# Reshaping a minibinder's interface with a Pseudomonas immunity protein

The starting design is a 68-residue minibinder that lays two helices against its target, the immunity protein of a Pseudomonas contact-dependent growth inhibition system. Every structure here is a prediction, and every binding outcome is computed from those structures rather than measured.

Target sequence: MVGEEYGDKDGSNKQDVKQDFEELFQFFGCYFHQDWMCMHNTADEVIQSFFMESYVDSILEVRTQIMVLLSSNKKEVELRQFLLSDMYCSYCYWFEWASGESWLLHILDLFDRQLLSLKA

Starting binder: SELDELREHKEAQEEVFERKIRRILSSGELSDEEKAKQIRVARKQLLRFIVHINKEIREAEEELRRRQ

A model of the two together, with the target as the first chain:
């Protein structure tokens, strides 16, 4: 295992969005932008708008990348930095959720419910 | 700076979008009709973001001028 990423290890490199997280980058950056509350009252409503606009393949890909993120076992400080700085997520989840992990697990539940409803 | 970060975010989203379009076009599993549908959705999502990020960039540019 390589001990360091080549070239650029800073978490703020927007052009070095790892291929494992490109769909997640679009999801967080485009839907949880700085003015997201002008469009929606709650974070869950933002997620519902993504479901309404997106094809099922995109929903599945984002779900997969959330699972990859969770499996990385980032500590809360690292997870917050990843979401806010690397993914440009402007939602202050700690106001409503005990941790980023707990919010991401809630998101997965919403995704699973949406995917089930599409099969019905 | 805030302005630099907004511009970098916009550029990064545009680059990711272009890669997504190329992946859709090169799919061996999607029909041409399915490809067109998926591209239209991705483009609409990007356009909405572009309208938003350009507004933020203009506001940041105006604030910078006001402070000079």

On binder helix 1, H9, A12, Q13 and V16 gather around target F25, while R19, K20 and R23 form salt bridges with the target's acidic E22/E23 patch. On helix 2, Q38 and V41 rest against target Y55, Q45 hydrogen-bonds to target Y31 and S54, and R48 pairs with target E53. Farther along, F49 meets target C30, and H52, K55 and E56 face the target's H33–D35 loop. Below, residues belong to the binder unless marked as the target's.

## 1. F49L

F49L is predicted to be beneficial and becomes the current lead. Phenylalanine touches target C30, whereas leucine fits against both G29 and C30 of the target. Neighbouring R48 gains contact with target Y31 and a hydrogen bond to target S49, although some interactions elsewhere disappear, including Q38's hydrogen bond to target D57. The smaller side chain may let this part of helix 2 settle more snugly.

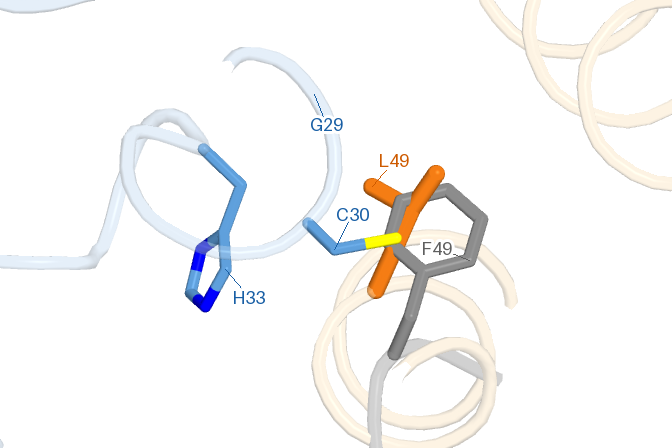
F49L beside target G29, C30 and H33, with the old side chain in gray, the new one in orange and target residues in blue. The close-ups each come from a single predicted structure, whose polar contacts are dashed; some don't hold up in repeat predictions, and the text doesn't count them.

## 2. H9F, Q13L, R48H, E56D

With H9F, Q13L, R48H and E56D, predicted affinity decreases sharply. No reliable binding pose emerges, so only the old contacts offer clues. Leucine cannot reproduce Q13's side-chain hydrogen bond to the backbone of target F25, and histidine is a short, mostly uncharged substitute for the arginine paired with target E53. Either could matter, but the effects cannot be separated.

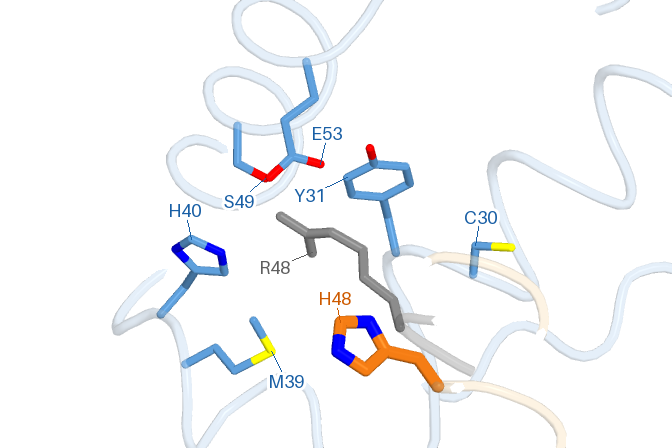
R48H with target residues including Y31, S49 and E53.

## 3. Q38F

The Q38F variant is predicted to bind far more weakly. Both glutamine and phenylalanine lie against target Y55, so the contacts do not explain the drop. Placing an aromatic ring beside a tyrosine is no guarantee of a gain.

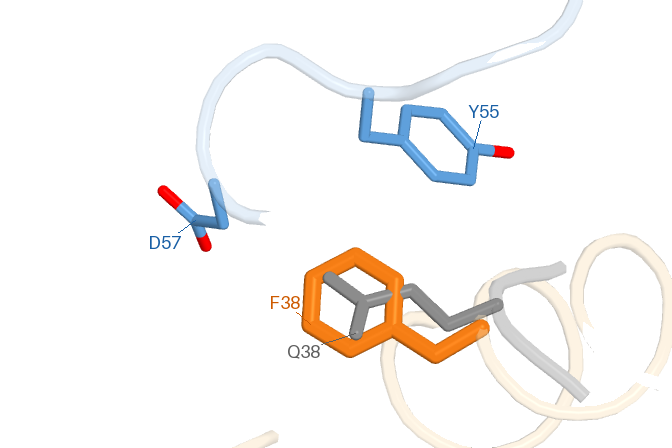
Q38F next to target Y55 and D57.

## 4. A12G, Q38L, R48L, E56R

Computed binding goes down with A12G, Q38L, R48L and E56R. R56 turns a like-charge encounter with target D35 into a salt bridge, which looks attractive. However, L48 keeps target Y31 while losing target S49 and E53, Q45 loses its hydrogen bonds, and G12 and L38 only graze the target. The losses in the middle of helix 2 plausibly outweigh the new charge pair.

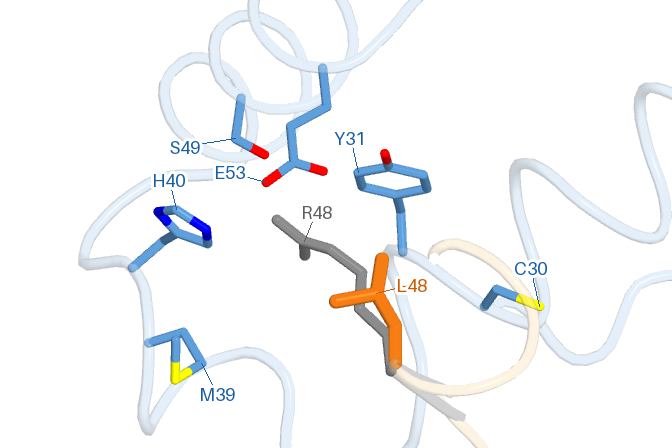
R48L amid target Y31, S49, E53 and their neighbours.

## 5. H9M, Q13A, R19H, R48L

Together, H9M, Q13A, R19H and R48L are predicted to be strongly deleterious. The binder adopts a different pose in which none of the new side chains holds a consistent contact. The originals engage target F25, Y88, E22 and E53, among others, so the shift probably reflects losing anchors on both helices at once.

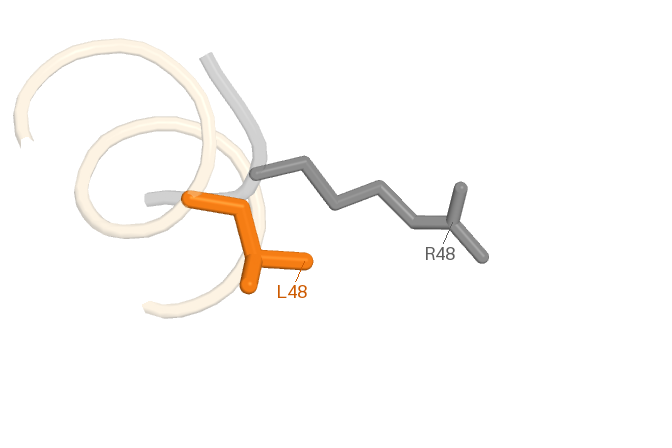
R48L with the old binder overlaid on the new pose, where no target residue is near enough to draw.

## 6. L46S

The predicted effect of L46S is large and negative. Leucine only brushes target C30, and serine makes no lasting contact, a difference that hardly accounts for the result. Serine is small, polar and less favorable in a helix, so it may weaken the binder's own structure.

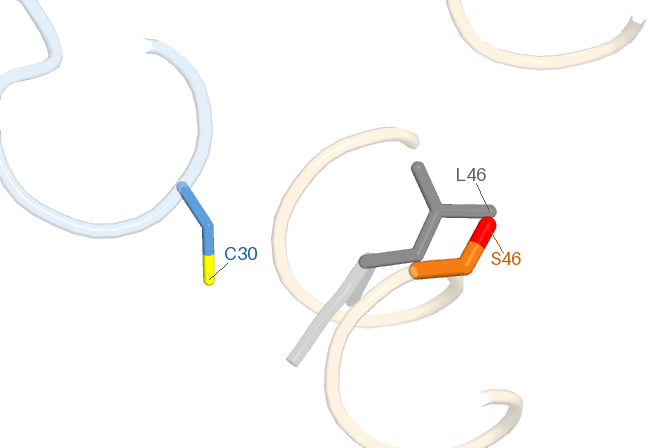
L46S near target C30.

## 7. Q45E

Q45E sends computed binding steeply down. Glutamine hydrogen-bonds to target Y31 and S54, but the glutamate variant cannot be placed with confidence. Although similar in shape, glutamate lacks the amide's hydrogen-bond donor and brings a negative charge near target E53, and either change could disrupt this site.

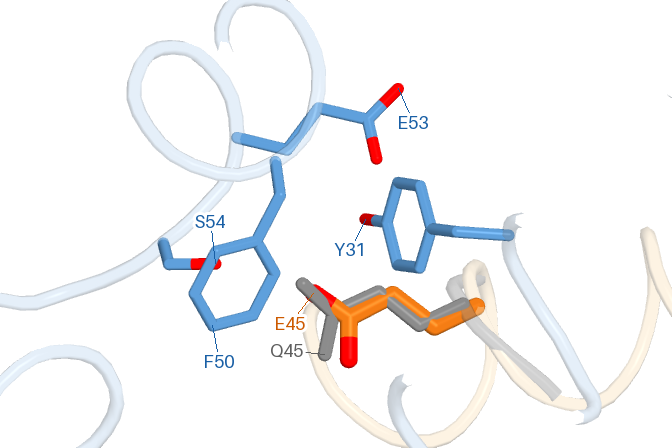
Q45E overlaid on the earlier design's pose, with target Y31, F50, E53 and S54.

## 8. K37W

K37W is predicted to be neutral and is not kept. Tryptophan leans on target Y55, which lysine scarcely reaches. V41 and Q38 already contact that ring, so further coverage may add little.

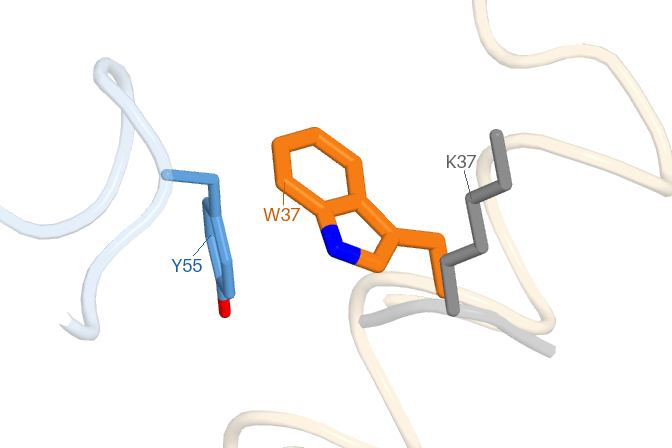
K37W alongside target Y55.

## 9. E8Q, F17G, R19E, L46Y

Combining E8Q, F17G, R19E and L46Y greatly decreases predicted affinity. R19E replaces the salt bridge to target E22 with a like charge, and Y46 lacks leucine's light touch on target C30. Contacts at positions 8 and 17 hardly change, though glycine could destabilize helix 1. Charge repulsion and a disturbed fold are both plausible causes.

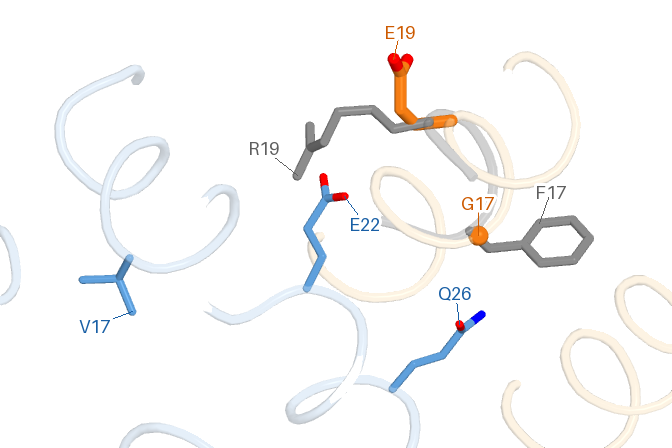
R19E and F17G with target V17, E22 and Q26.

## 10. V16L, F17Y, R23E, E56L

The variant carrying V16L, F17Y, R23E and E56L is predicted to bind much more weakly, and its position on the target is uncertain. In the current lead, R23 pairs with target E22 and E23, so reversing its charge is an obvious suspect. Leucine might also crowd the space V16 occupies beside target F25 and Q26.

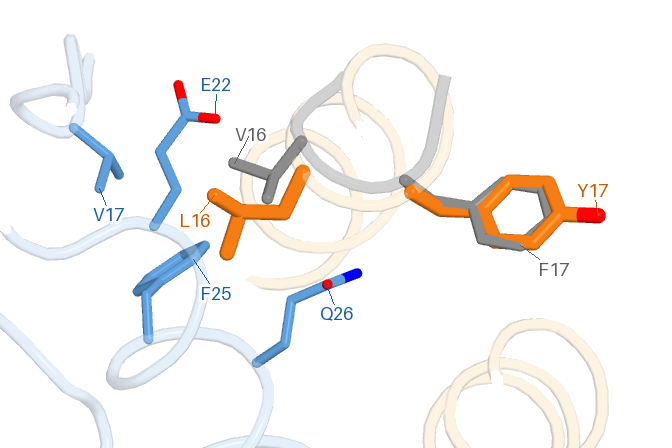
V16L and F17Y superimposed on the earlier design's pose, with target V17, E22, F25 and Q26.

## 11. H9A

H9A alone has a strongly negative predicted effect. Histidine spans target F25 and Y88, while alanine retains only the tyrosine. This suggests that position 9 needs enough reach to engage both rings.

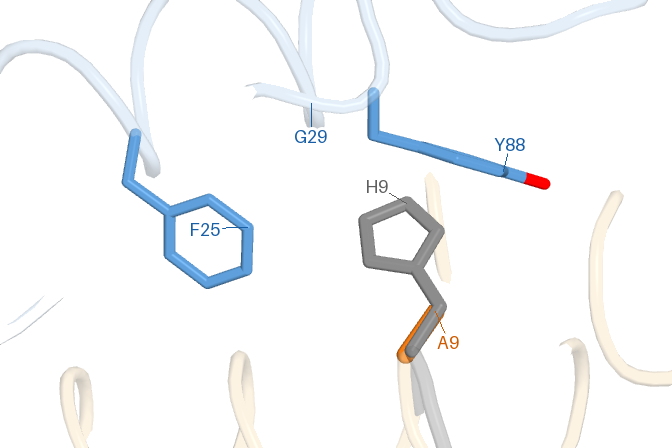
H9A facing target F25, G29 and Y88.

## 12. R48M

R48M is predicted to be highly deleterious. Arginine lies along target Y31, hydrogen-bonds to target S49 and forms a salt bridge with target E53. Methionine sustains none of this. With position 48 now changed on its own, the likely lesson is that a long side chain cannot stand in for the charged guanidinium group.

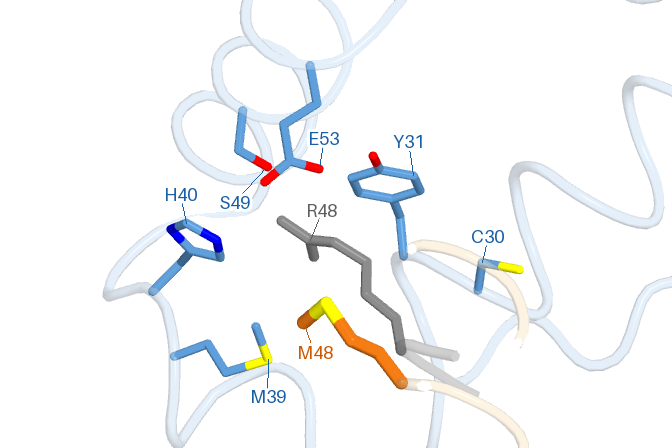
R48M with nearby target residues including Y31, S49 and E53.

## 13. E8Q, Q13E, K37F, H52E

Computed binding goes far down with E8Q, Q13E, K37F and H52E, and no dependable pose results. H52E puts an acid where histidine hydrogen-bonds to target D35, while Q13E removes a donor to the backbone of target F25. Both look ill suited to this acidic surface, though neither is tested alone.

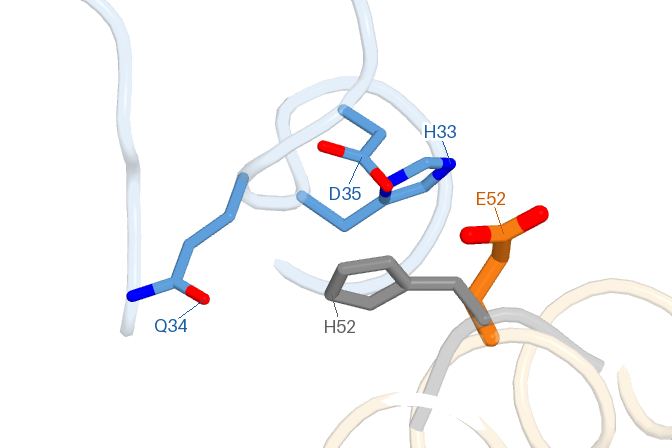
H52E placed on the earlier design's pose, beside target H33, Q34 and D35.

## 14. F17A

Predicted affinity decreases with F17A. Either side chain makes only glancing contact with target Q26, so the interface offers no clear explanation. Like L46, F17 may help hold the binder's helices together.

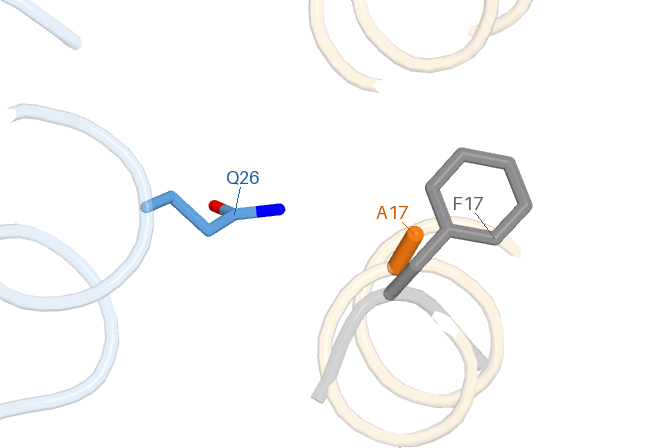
F17A near target Q26.

## 15. Q38R

With Q38R, the binder is predicted to bind more tightly, and the mutation joins F49L in the current lead. Arginine preserves the contact with target Y55 and adds a salt bridge to target D57. Phenylalanine also reaches that tyrosine yet fares poorly, which points to the charge pair as the source of the gain.

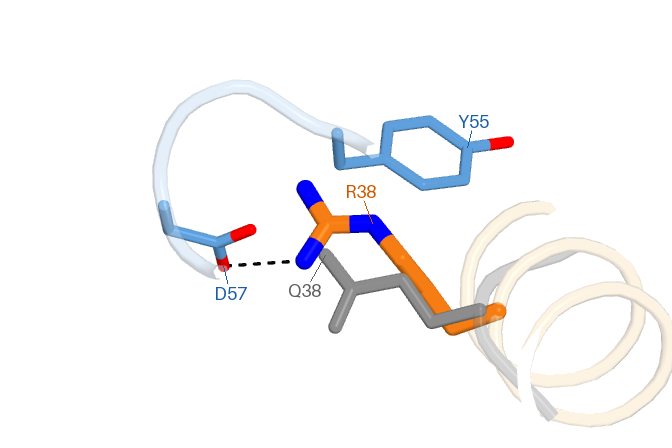
Q38R next to target Y55 and D57.

## 16. A12G

A12G leaves predicted affinity essentially unchanged, so the current lead stands. Removing the methyl group loosens contact with target F25, while H9 picks up target G29 and K20 hydrogen-bonds to target Q26. These changes may roughly cancel.

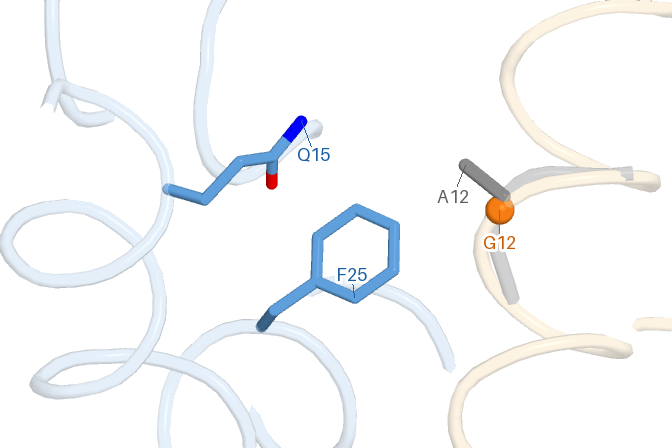
A12G with target Q15 and F25.

## 17. E5F

The predicted effect of E5F is neutral, and this variant is set aside. Phenylalanine settles against target Y88, which glutamate only skims. This contact at the rim of the interface apparently contributes little by itself.

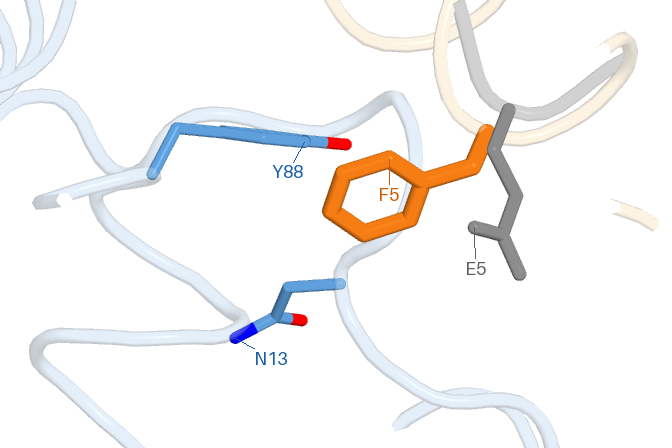
E5F with target N13 and Y88.

## 18. E8D

Computed binding holds steady with E8D, which is not adopted. Glutamate has no stable partner, whereas aspartate touches target N13. The swap preserves the charge, and the new contact may be too peripheral to matter.

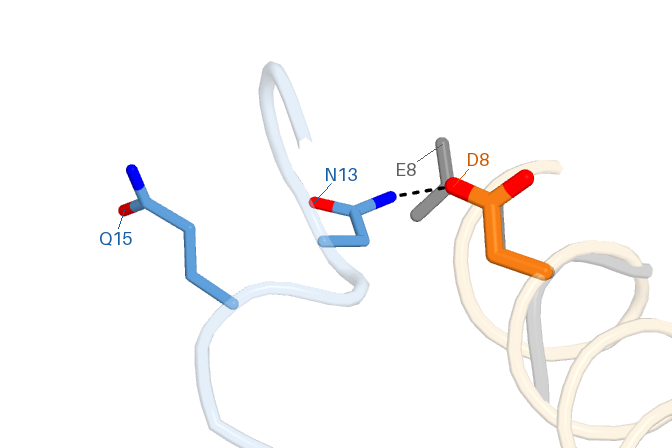
E8D near target N13 and Q15.

## 19. E5F, A12G, V16A, E56H

Predicted affinity increases with E5F, A12G, V16A and E56H, and all four enter the current lead. F5 rests on target Y88, G12 lightly touches target K18 and F25, and A16 keeps valine's contacts with target E22, F25 and Q26. H56 removes a like charge beside target D35, hydrogen-bonds to it instead and also meets target Q34.

Since E5F and A12G are each predicted to be neutral alone, the gain may come from V16A, E56H or the combination. Relieved repulsion and a closer approach of helix 1 are both reasonable explanations, but no variant separates them.

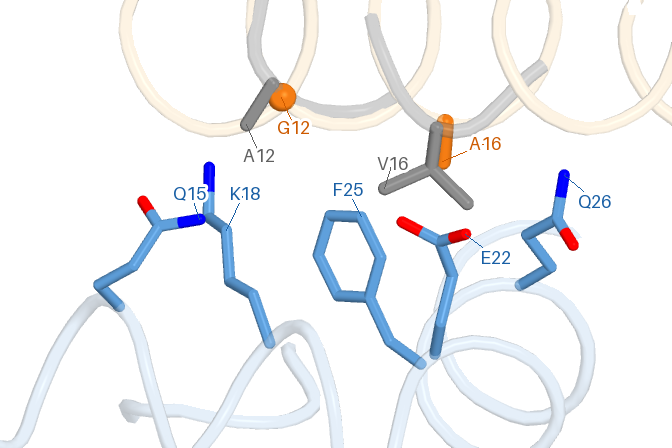
V16A and A12G opposite target Q15, K18, E22, F25 and Q26.

## The final design and what this target wants

The best design overall carries E5F, A12G, V16A, Q38R, F49L and E56H. It is predicted to bind far more tightly than the starting design, with a confidently modelled interface.

Final binder: SELDFLREHKEGQEEAFERKIRRILSSGELSDEEKAKRIRVARKQLLRLIVHINKHIREAEEELRRRQ

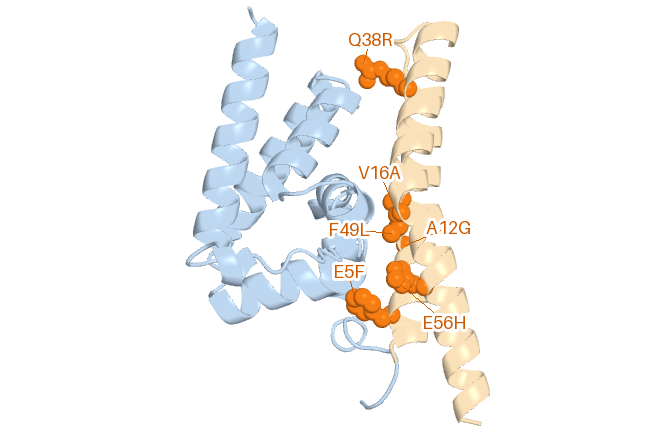
The whole final complex, with the target in pale blue, the binder in pale orange and side chains that differ from the start as orange spheres.

The predictions favor positive charge opposite the target's acids: R19, K20 and R23 at the target's E22/E23 patch, R38 at target D57, and R48 at target E53. They also favor hydrogen-bonding side chains, with Q13 at the backbone of target F25, Q45 at target Y31 and S54, and H52 and H56 at target D35. Single mutations support R38, Q45 and R48, while the others rest on modelled contacts and combined mutations.

Around target F25 and C30, fit appears to matter more than bulk. The favored arrangement has histidine at 9 spanning target F25 and Y88, leucine at 49 against target C30, and small residues at 12 and 16. At the edges, V41 and R38 cover target Y55, and an extra aromatic at 5 or 37 brings no predicted gain alone.

The predictions argue against glutamate at 45, phenylalanine at 38, trimming H9 and replacing R48. With less certainty, they also disfavor acids at 13, 19, 23 and 52. F17 and L46 are worth keeping too: they hardly meet the target, yet shrinking either lowers computed binding.